# Editing a nanobody against Oenococcus acylphosphatase

The target is acylphosphatase from Oenococcus: MSLSKKIKDLLHNQPPKTENQDDPAAAISGDGLVRFHLLFSGRVQQVGFRYEAQQLAITLKLTGWVKNLFNGQVEMEIQGQPEKIESLINQLSTVGWIRIDRVERQQLPVDRQEKQFIVTG

Starting nanobody, numbered sequentially rather than by an antibody scheme: QVQLVESGGGSVQAGGSLRLSCAASGSLSDYFRVAWFRQAPGKGREGVAVIFIAGLYADAVKGRFTISQDNAKNTLYLQMNSLKPEDTAMYYCAAKKFGSRGGSLFSPDGYDYWGQGTQVTVSS

The two are predicted to dock like this:
């Protein structure tokens, strides 16, 4: 059983449907931006994950936030060009103390007023 | 570690539709990204559609092709509508694990595992 079931319920308010067996193509805004809610499982707490994510987001011009959850996961919302978001996640997965076992993802509407990437918890 | 097998190719007239499938022997949820590529005669292998955070598409297929996956069945799909003769190619599925520095989303160098391909032929 994946860890995703309770998280899929949390994401239920996203239209169109947020939990599916077929992941649909993302709606990309007219300026090429997408926004995602991400849940990272693995050895992701107490290993510098949130600091690394913030530094990468600054470099890659991504906005959003990241926090630890009490269940040991890291929760993130991240927004920007899709290739830059992929670069952030790929680079996080290469940090020697971090081990990402699973990334659960759900697309969100873009927030065009968001200007920074912050650590919130 | 993952075996990828494509199916669903065939011949179709322009304007028609095909749905490609890629069955994986392992779990697609363990991979950083999964994708469809194609190779026309005399050309290099080029990315068509990718799922990693979201589905992303090459300009040539936007609005006509849809990538999706069914994690319960470990299957990746490509729905191809409004097919054109220019879409004639061998179509491959590909996957990349976490941990390596990746290439571009639409470059073959960004992918670790490949299927053997399924032929799509679109006649005018």
């Amino acid at each position: 059983m994946s860890l995703s079931k309770k998280i899929k319920d949390l994401l239920h308010n996203q239209p169109p449907k947020t939990e599916n067996q077929d992941d649909p193509a993302a709606a990309i805004s007219g300026d090429g931006l997408v926004r995602f809610h991400l849940l990272f499982s693995g050895r992701v707490q107490q290993v510098g994950f949130r600091y690394e994510a913030q530094q990468l987001a600054i470099t890659l011009k991504l906005t959003g936030w990241v926090k630890n959850l009490f269940n040991g996961q890291v929760e993130m919302e991240i927004q920007g060009q899709p290739e830059k978001i992929e670069s952030l996640i790929n680079q996080l997965s290469t940090v020697g103390w971090i081990r990402i076992d699973r990334v659960e993802r759900q697309q969100l509407p873009v927030d065009r007023q968001e200007k920074q990437f912050i650590v919130t918890g | 570690q993952v075996q990828l097998v494509e199916s669903g190719g065939g011949s179709v007239q322009a304007g028609g539709s095909l749905r490609l499938s890629c069955a994986a022997s392992g779990s697609l949820s363990d991979y950083f990204r999964v994708a469809w590529f194609r190779q026309a005669p005399g050309k290099g292998r080029e990315g068509v559609a990718v799922i990693f955070i979201a589905g992303l598409y090459a300009d040539a297929v936007k609005g006509r092709f849809t990538i999706s996956q069914d994690n319960a069945k470990n299957t990746l799909y490509l729905q191809m509508n409004s097919l054109k003769p220019e879409d004639t190619a061998m179509y491959y599925c590909a996957a990349k694990k976490f941990g390596s520095r990746g290439g571009s989303l639409f470059s073959p160098d960004g992918y670790d595992y490949w299927g053997q391909g399924t032929q799509v032929t679109v006649s005018s």

All structures and binding changes here are computational predictions, not experimental observations.

## The CDR loops and the target's hydrophobic surface

Trial 1 makes Tyr57Val in CDR2, which is predicted to be tolerated. The binder's tyrosine has no consistent contact with the target, so there is probably little to lose by shrinking it, although the variant's binding pose is uncertain. With nothing gained, the starting design remains the current lead.

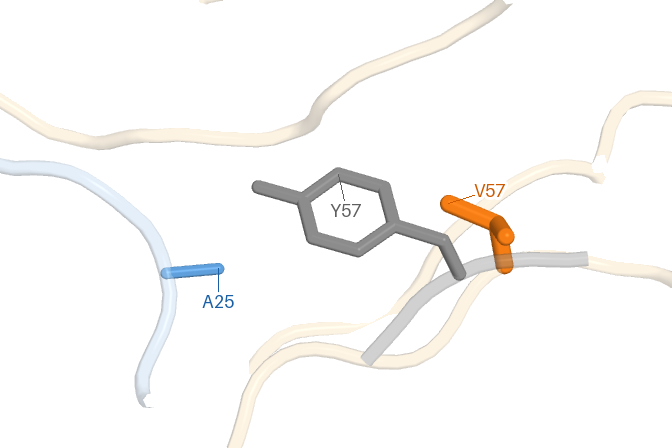
Tyr57Val beside target Ala25, with the old side chain in gray, the new one in orange and the target in blue. Each close-up shows one of several predicted models, with close polar atoms joined by dashes; the text goes by what most predictions agree on, which may be fewer bonds.

Trial 2 combines Phe32Tyr/Phe98Arg, and the modelled interaction gets weaker. In the current lead, CDR1's Phe32 rests against the target helix at Glu86, Ile89 and Asn90, while CDR3's Phe98 meets target Ser93, Ile100 and Val103. Both edits add polarity beside hydrophobic side chains, but the variant has no reliable pose, and this trial cannot divide the blame.

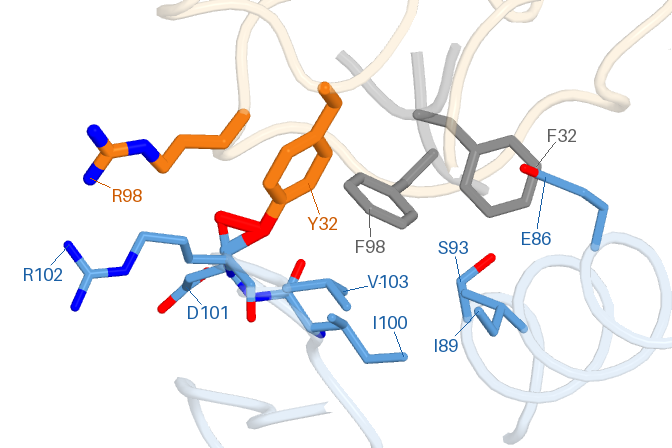
Phe32Tyr/Phe98Arg with target residues including Glu86, Ile89, Ile100 and Val103.

In trial 3, Ile53Ala is predicted to be damaging. This CDR2 isoleucine sits against a hydrophobic cluster of target Phe36, Ile85 and Ile89. A lone methyl group probably leaves that patch underfilled, an inference from the old contacts because the variant cannot be placed with confidence.

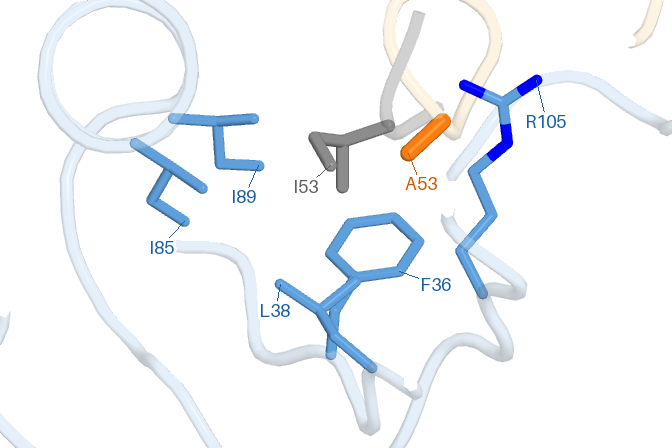
Ile53Ala laid onto the earlier design's pose, near target Phe36, Ile85 and Ile89.

With Ile53Ala/Leu105Tyr in trial 4, the modelled interaction again weakens. The added edit puts a bulky ring in place of a CDR3 leucine lying against target Glu83 and Glu86. The new pose is unresolved, so all we learn is that tyrosine does not make up for the alanine.

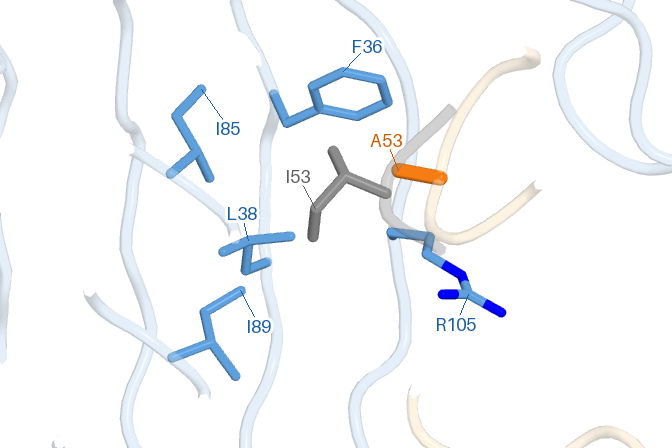
The Ile53Ala edit of this pair, overlaid on the earlier pose with target Phe36, Ile85 and Ile89.

Trial 5, Gly55His, leaves the modelled interaction about the same. The CDR2 glycine only grazes Ala25 in a target loop, whereas histidine settles against it. The pose also shifts, separating binder Phe32 from target Asn90 and binder Phe98 from target Val103. Gain and losses may cancel, and the edit is not kept.

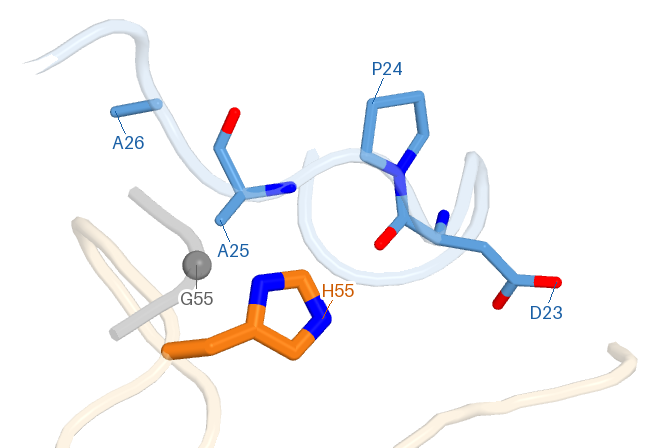
Gly55His beside target Asp23, Pro24, Ala25 and Ala26.

Trial 6 introduces Phe98Glu, which is predicted to be damaging. The ring that lies against target Ser93, Ile100 and Val103 becomes a carboxylate. No dependable pose emerges, but stripping water from a charge beside largely nonpolar side chains is likely to be costly.

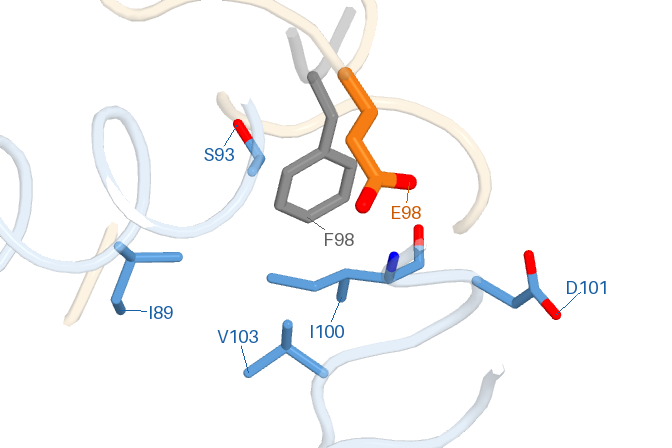
Phe98Glu superimposed on the earlier pose, with target Ser93, Ile100, Asp101 and Val103.

Phe98Arg on its own, in trial 7, also weakens the modelled interaction. Its pose is uncertain too, but a loss with either charge suggests that the patch is not simply seeking an electrostatic partner. This edit could account for trial 2, leaving the effect of Phe32Tyr unknown.

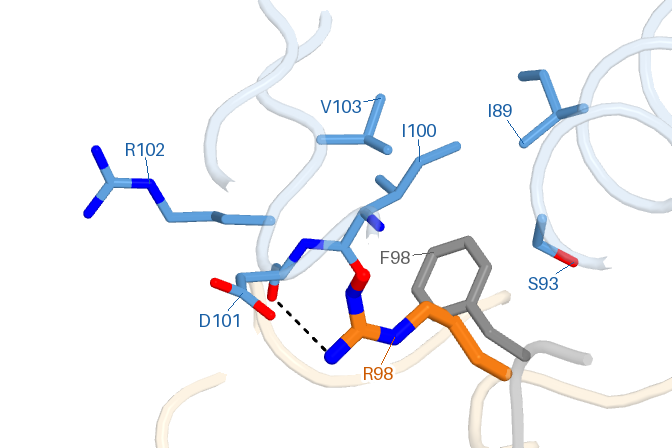
Phe98Arg with target Ile89, Ser93 and Ile100 through Val103.

In trial 8, Phe98His is predicted to be damaging as well. Histidine keeps a flat ring but is smaller and more polar, which may suit target Ile100 and Val103 poorly. There is no trustworthy pose to confirm this.

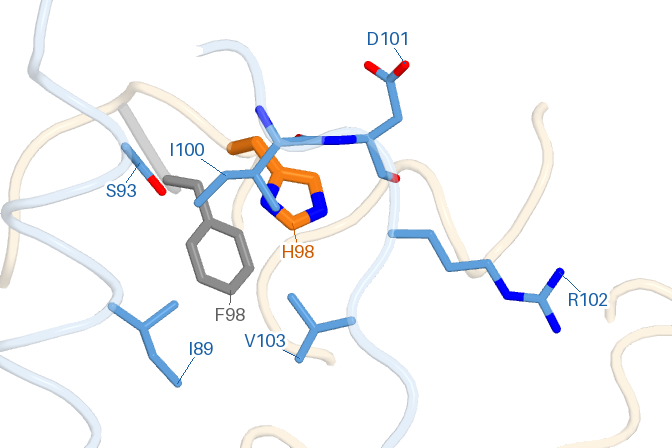
Phe98His near target Ile89, Ser93, Ile100 and Val103.

Trial 9 makes Phe32Gly, and the modelled interaction gets weaker. Glycine removes the side chain covering target Glu86, Ile89 and Asn90, and can also make CDR1 more flexible. Either effect could matter, as the variant's placement is unclear.

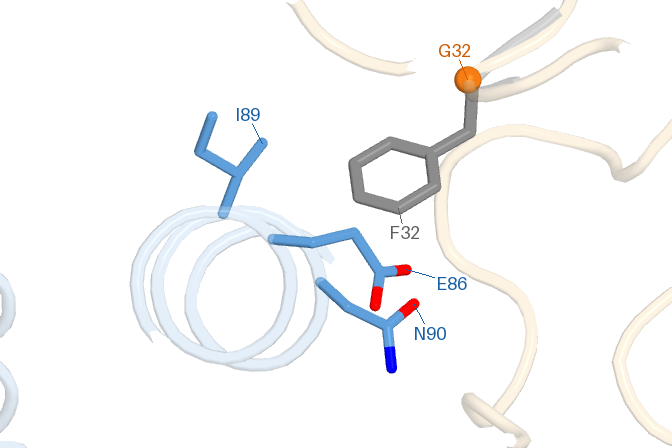
Phe32Gly laid onto the earlier pose, beside target Glu86, Ile89 and Asn90.

Trial 10 pairs Ile53Leu/Phe98Gly, and the combination is predicted to be tolerated. Leucine preserves hydrophobic bulk for the target's Phe36 cluster, but glycine removes the whole ring facing target Ile100 and Val103. The old contacts do not explain the result, and the new ones are uncertain. Leucine might compensate, or an empty site might cost less than a polar occupant. The starting design is still the current lead.

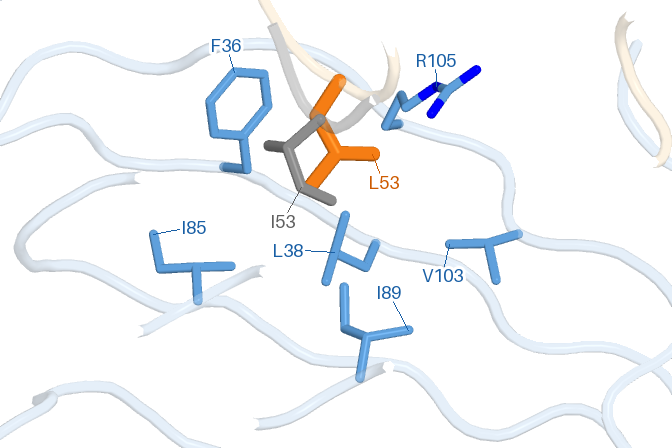
The Ile53Leu edit of this pair on the earlier pose, with target Phe36, Leu38, Ile85 and Ile89.

## Target Glu86 and the Ile100 to Arg105 strand

In trial 11, Arg33Asn makes the modelled interaction stronger and gives a new current lead. The CDR1 arginine forms a salt bridge with target Glu86, while asparagine has no lasting target contact, so the benefit probably comes from the accompanying shift in pose.

Binder Ser29 now lies against target Arg102 and makes a backbone-to-backbone hydrogen bond with target Val103, while binder Asp30 forms a salt bridge with that same arginine. These gains apparently outweigh losses in CDR2: Phe52's backbone hydrogen bond to target Arg105, Ile53's contact with target Ile89 and Leu56's with target Pro82. A salt bridge that looks useful locally may hold a binder in a less favorable orientation.

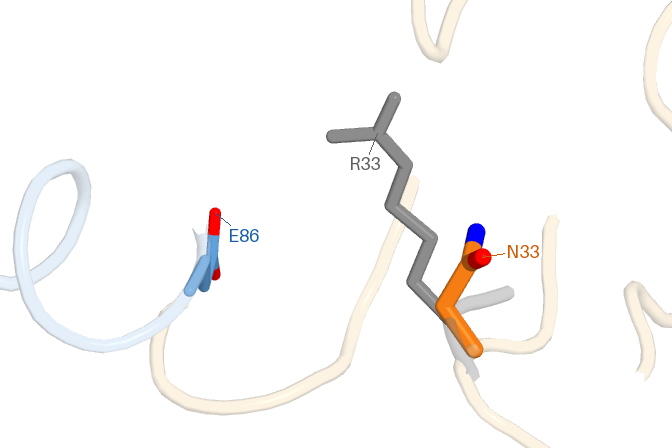
Arg33Asn beside target Glu86.

Trial 12, Phe98Tyr, is predicted to be damaging and is dropped. Both rings lie along target Ile100 through Val103, and tyrosine adds hydrogen bonds to target Arg105 and the Val103 backbone. However, the pose moves: binder Leu105 gains contact with target Glu86, while binder Ile53 loses its packing against target Pro82 and Glu86 and its backbone hydrogen bond to the latter. The new bonds may not repay that disruption and the cost of desolvating a hydroxyl.

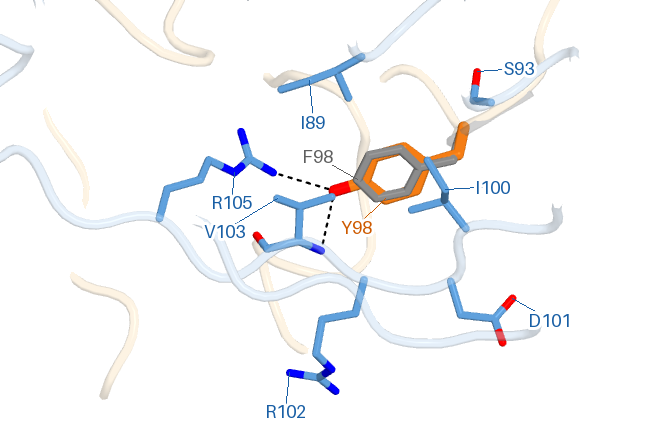
Phe98Tyr with target Ile100 through Val103 and Arg105.

Trial 13 makes Leu105Arg in the binder's CDR3, and the modelled interaction gets much stronger. In the current pose, leucine only brushes target Glu86, whereas arginine forms a salt bridge with it. Giving this acid a positive partner again probably explains the gain, despite the loss of binder Tyr31's backbone hydrogen bond to the target's own Arg105 and of binder Ile51's contact with target Ala25. The edit joins Arg33Asn in the current lead.

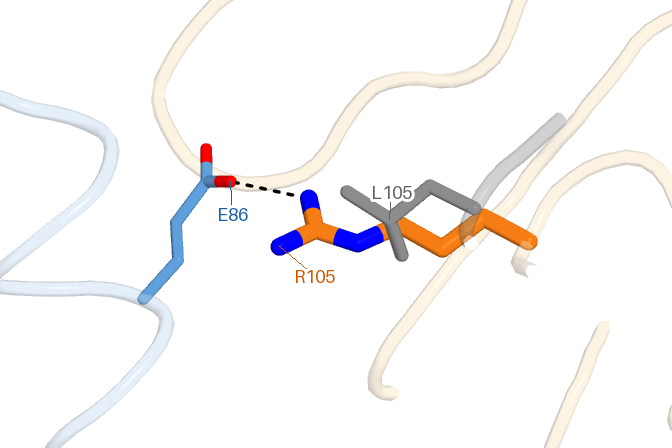
Binder Leu105Arg beside target Glu86.

## CDR1 and CDR2 across the helix and sheet

Phe52Val, in trial 14, is predicted to be advantageous and is carried forward. The CDR2 phenylalanine touches target Glu86, Ile89 and Arg105. Valine keeps the Glu86 contact, and its backbone hydrogen-bonds to target Arg105, as the backbones of binder Tyr31 and Phe32 now do too. The smaller side chain plausibly gives that arginine room to reach the binder's main chain.

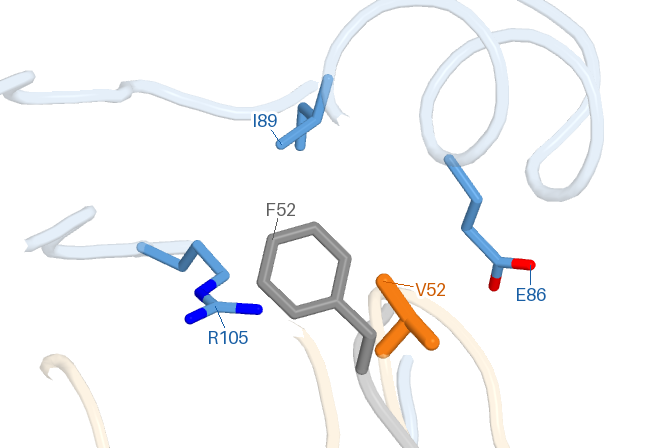
Phe52Val with target Glu86, Ile89 and Arg105.

Trial 15 introduces Ala54Val, and the modelled interaction is essentially unchanged. Alanine meets target Pro82, and the larger valine also reaches target Ala26 and Ile28. Next door, binder Ile53 loses its Pro82 contact and its backbone hydrogen bond to target Glu86, which may offset the extra packing. The current lead keeps alanine.

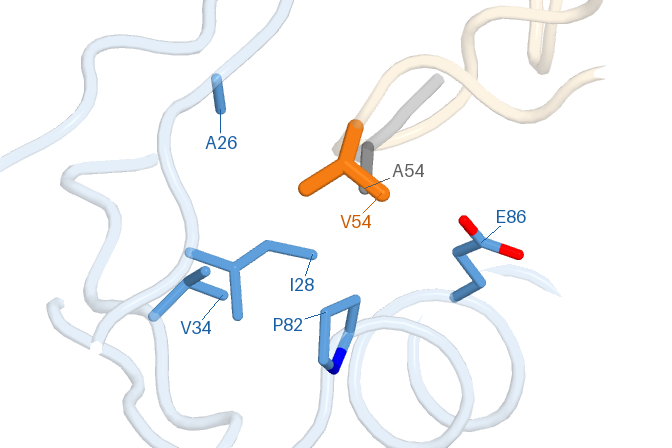
Ala54Val near target Ala26, Ile28, Pro82 and Glu86.

With Phe32Val in trial 16, the modelled interaction gets much weaker. The backbone hydrogen bond to target Arg105 survives, but packing against target Ile89 and Asn90 disappears, along with binder Ile53's backbone bond to target Glu86. Together with the glycine result, this suggests that position 32 needs a large side chain to reach the helix. Phenylalanine stays.

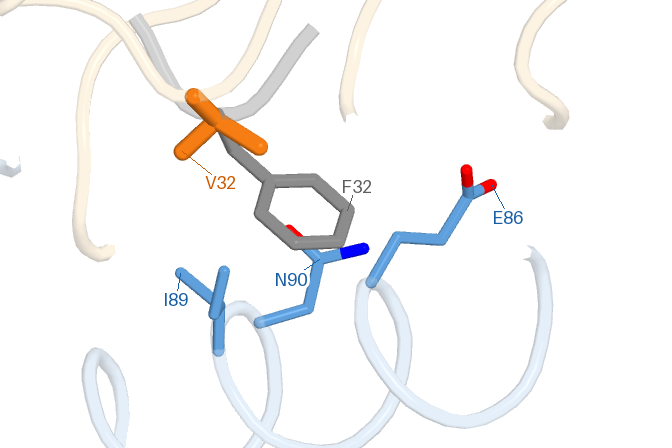
Phe32Val beside target Glu86, Ile89 and Asn90.

Trial 17 combines Asp30Asn/Ile53Val, which is predicted to be advantageous and becomes the current lead. At binder position 30, the salt bridge to target Arg102 becomes a hydrogen bond. Val53 retains target Phe36 and Ile85 but gives up isoleucine's contacts with target Pro82, Glu86 and Arg105. Elsewhere, binder Ser27 gains a hydrogen bond to target Arg102, Leu56 meets target Glu83, and framework Ser68 meets target Pro24. This redistribution may explain the gain, but neither edit can be credited alone.

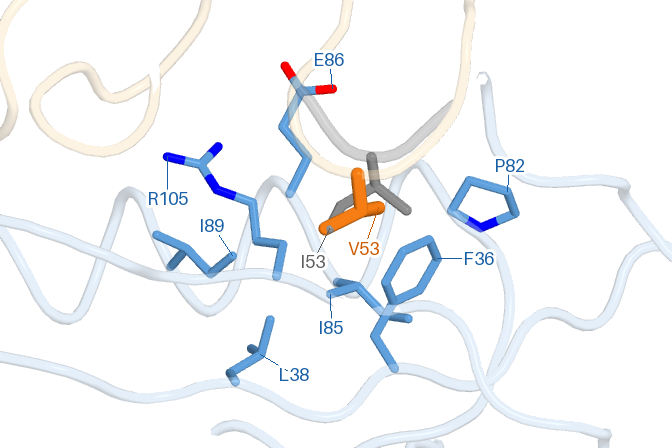
The Ile53Val edit of this pair, with target Phe36, Pro82, Ile85, Glu86 and Arg105.

## The interface as a whole

The best design carries Asp30Asn/Arg33Asn/Phe52Val/Ile53Val/Leu105Arg. Its modelled interaction is much stronger than the starting design's, and its interface is predicted with confidence.

Final sequence: QVQLVESGGGSVQAGGSLRLSCAASGSLSNYFNVAWFRQAPGKGREGVAVIVVAGLYADAVKGRFTISQDNAKNTLYLQMNSLKPEDTAMYYCAAKKFGSRGGSRFSPDGYDYWGQGTQVTVSS

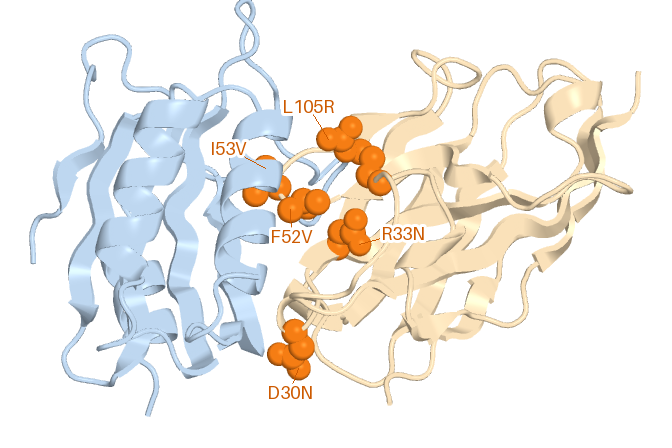
The final complex, with the target in pale blue, the binder in pale orange and side chains that differ from the start as orange spheres.

The predictions favor hydrophobic anchors on the binder: Phe32 against the target helix around Ile89, Phe98 against target Ile100 and Val103, and a branched aliphatic residue at 53 against target Phe36 and Ile85. They argue against small residues at 32, alanine at 53, and charged or more polar replacements at 98, even tyrosine. Glycine at 98 appears tolerated alongside Ile53Leu but is untested alone.

Around those anchors, they favor pairing target Glu86 with an arginine at binder position 105, with neutral asparagine at 33. Along the target strand, they favor small polar residues at binder positions 27, 29 and 30 facing Arg102 and Val103, and a compact valine at 52 that leaves the binder's backbone accessible to target Arg105. Extra bulk at 54 or 55 brings no predicted benefit, with contacts gained there and others lost elsewhere.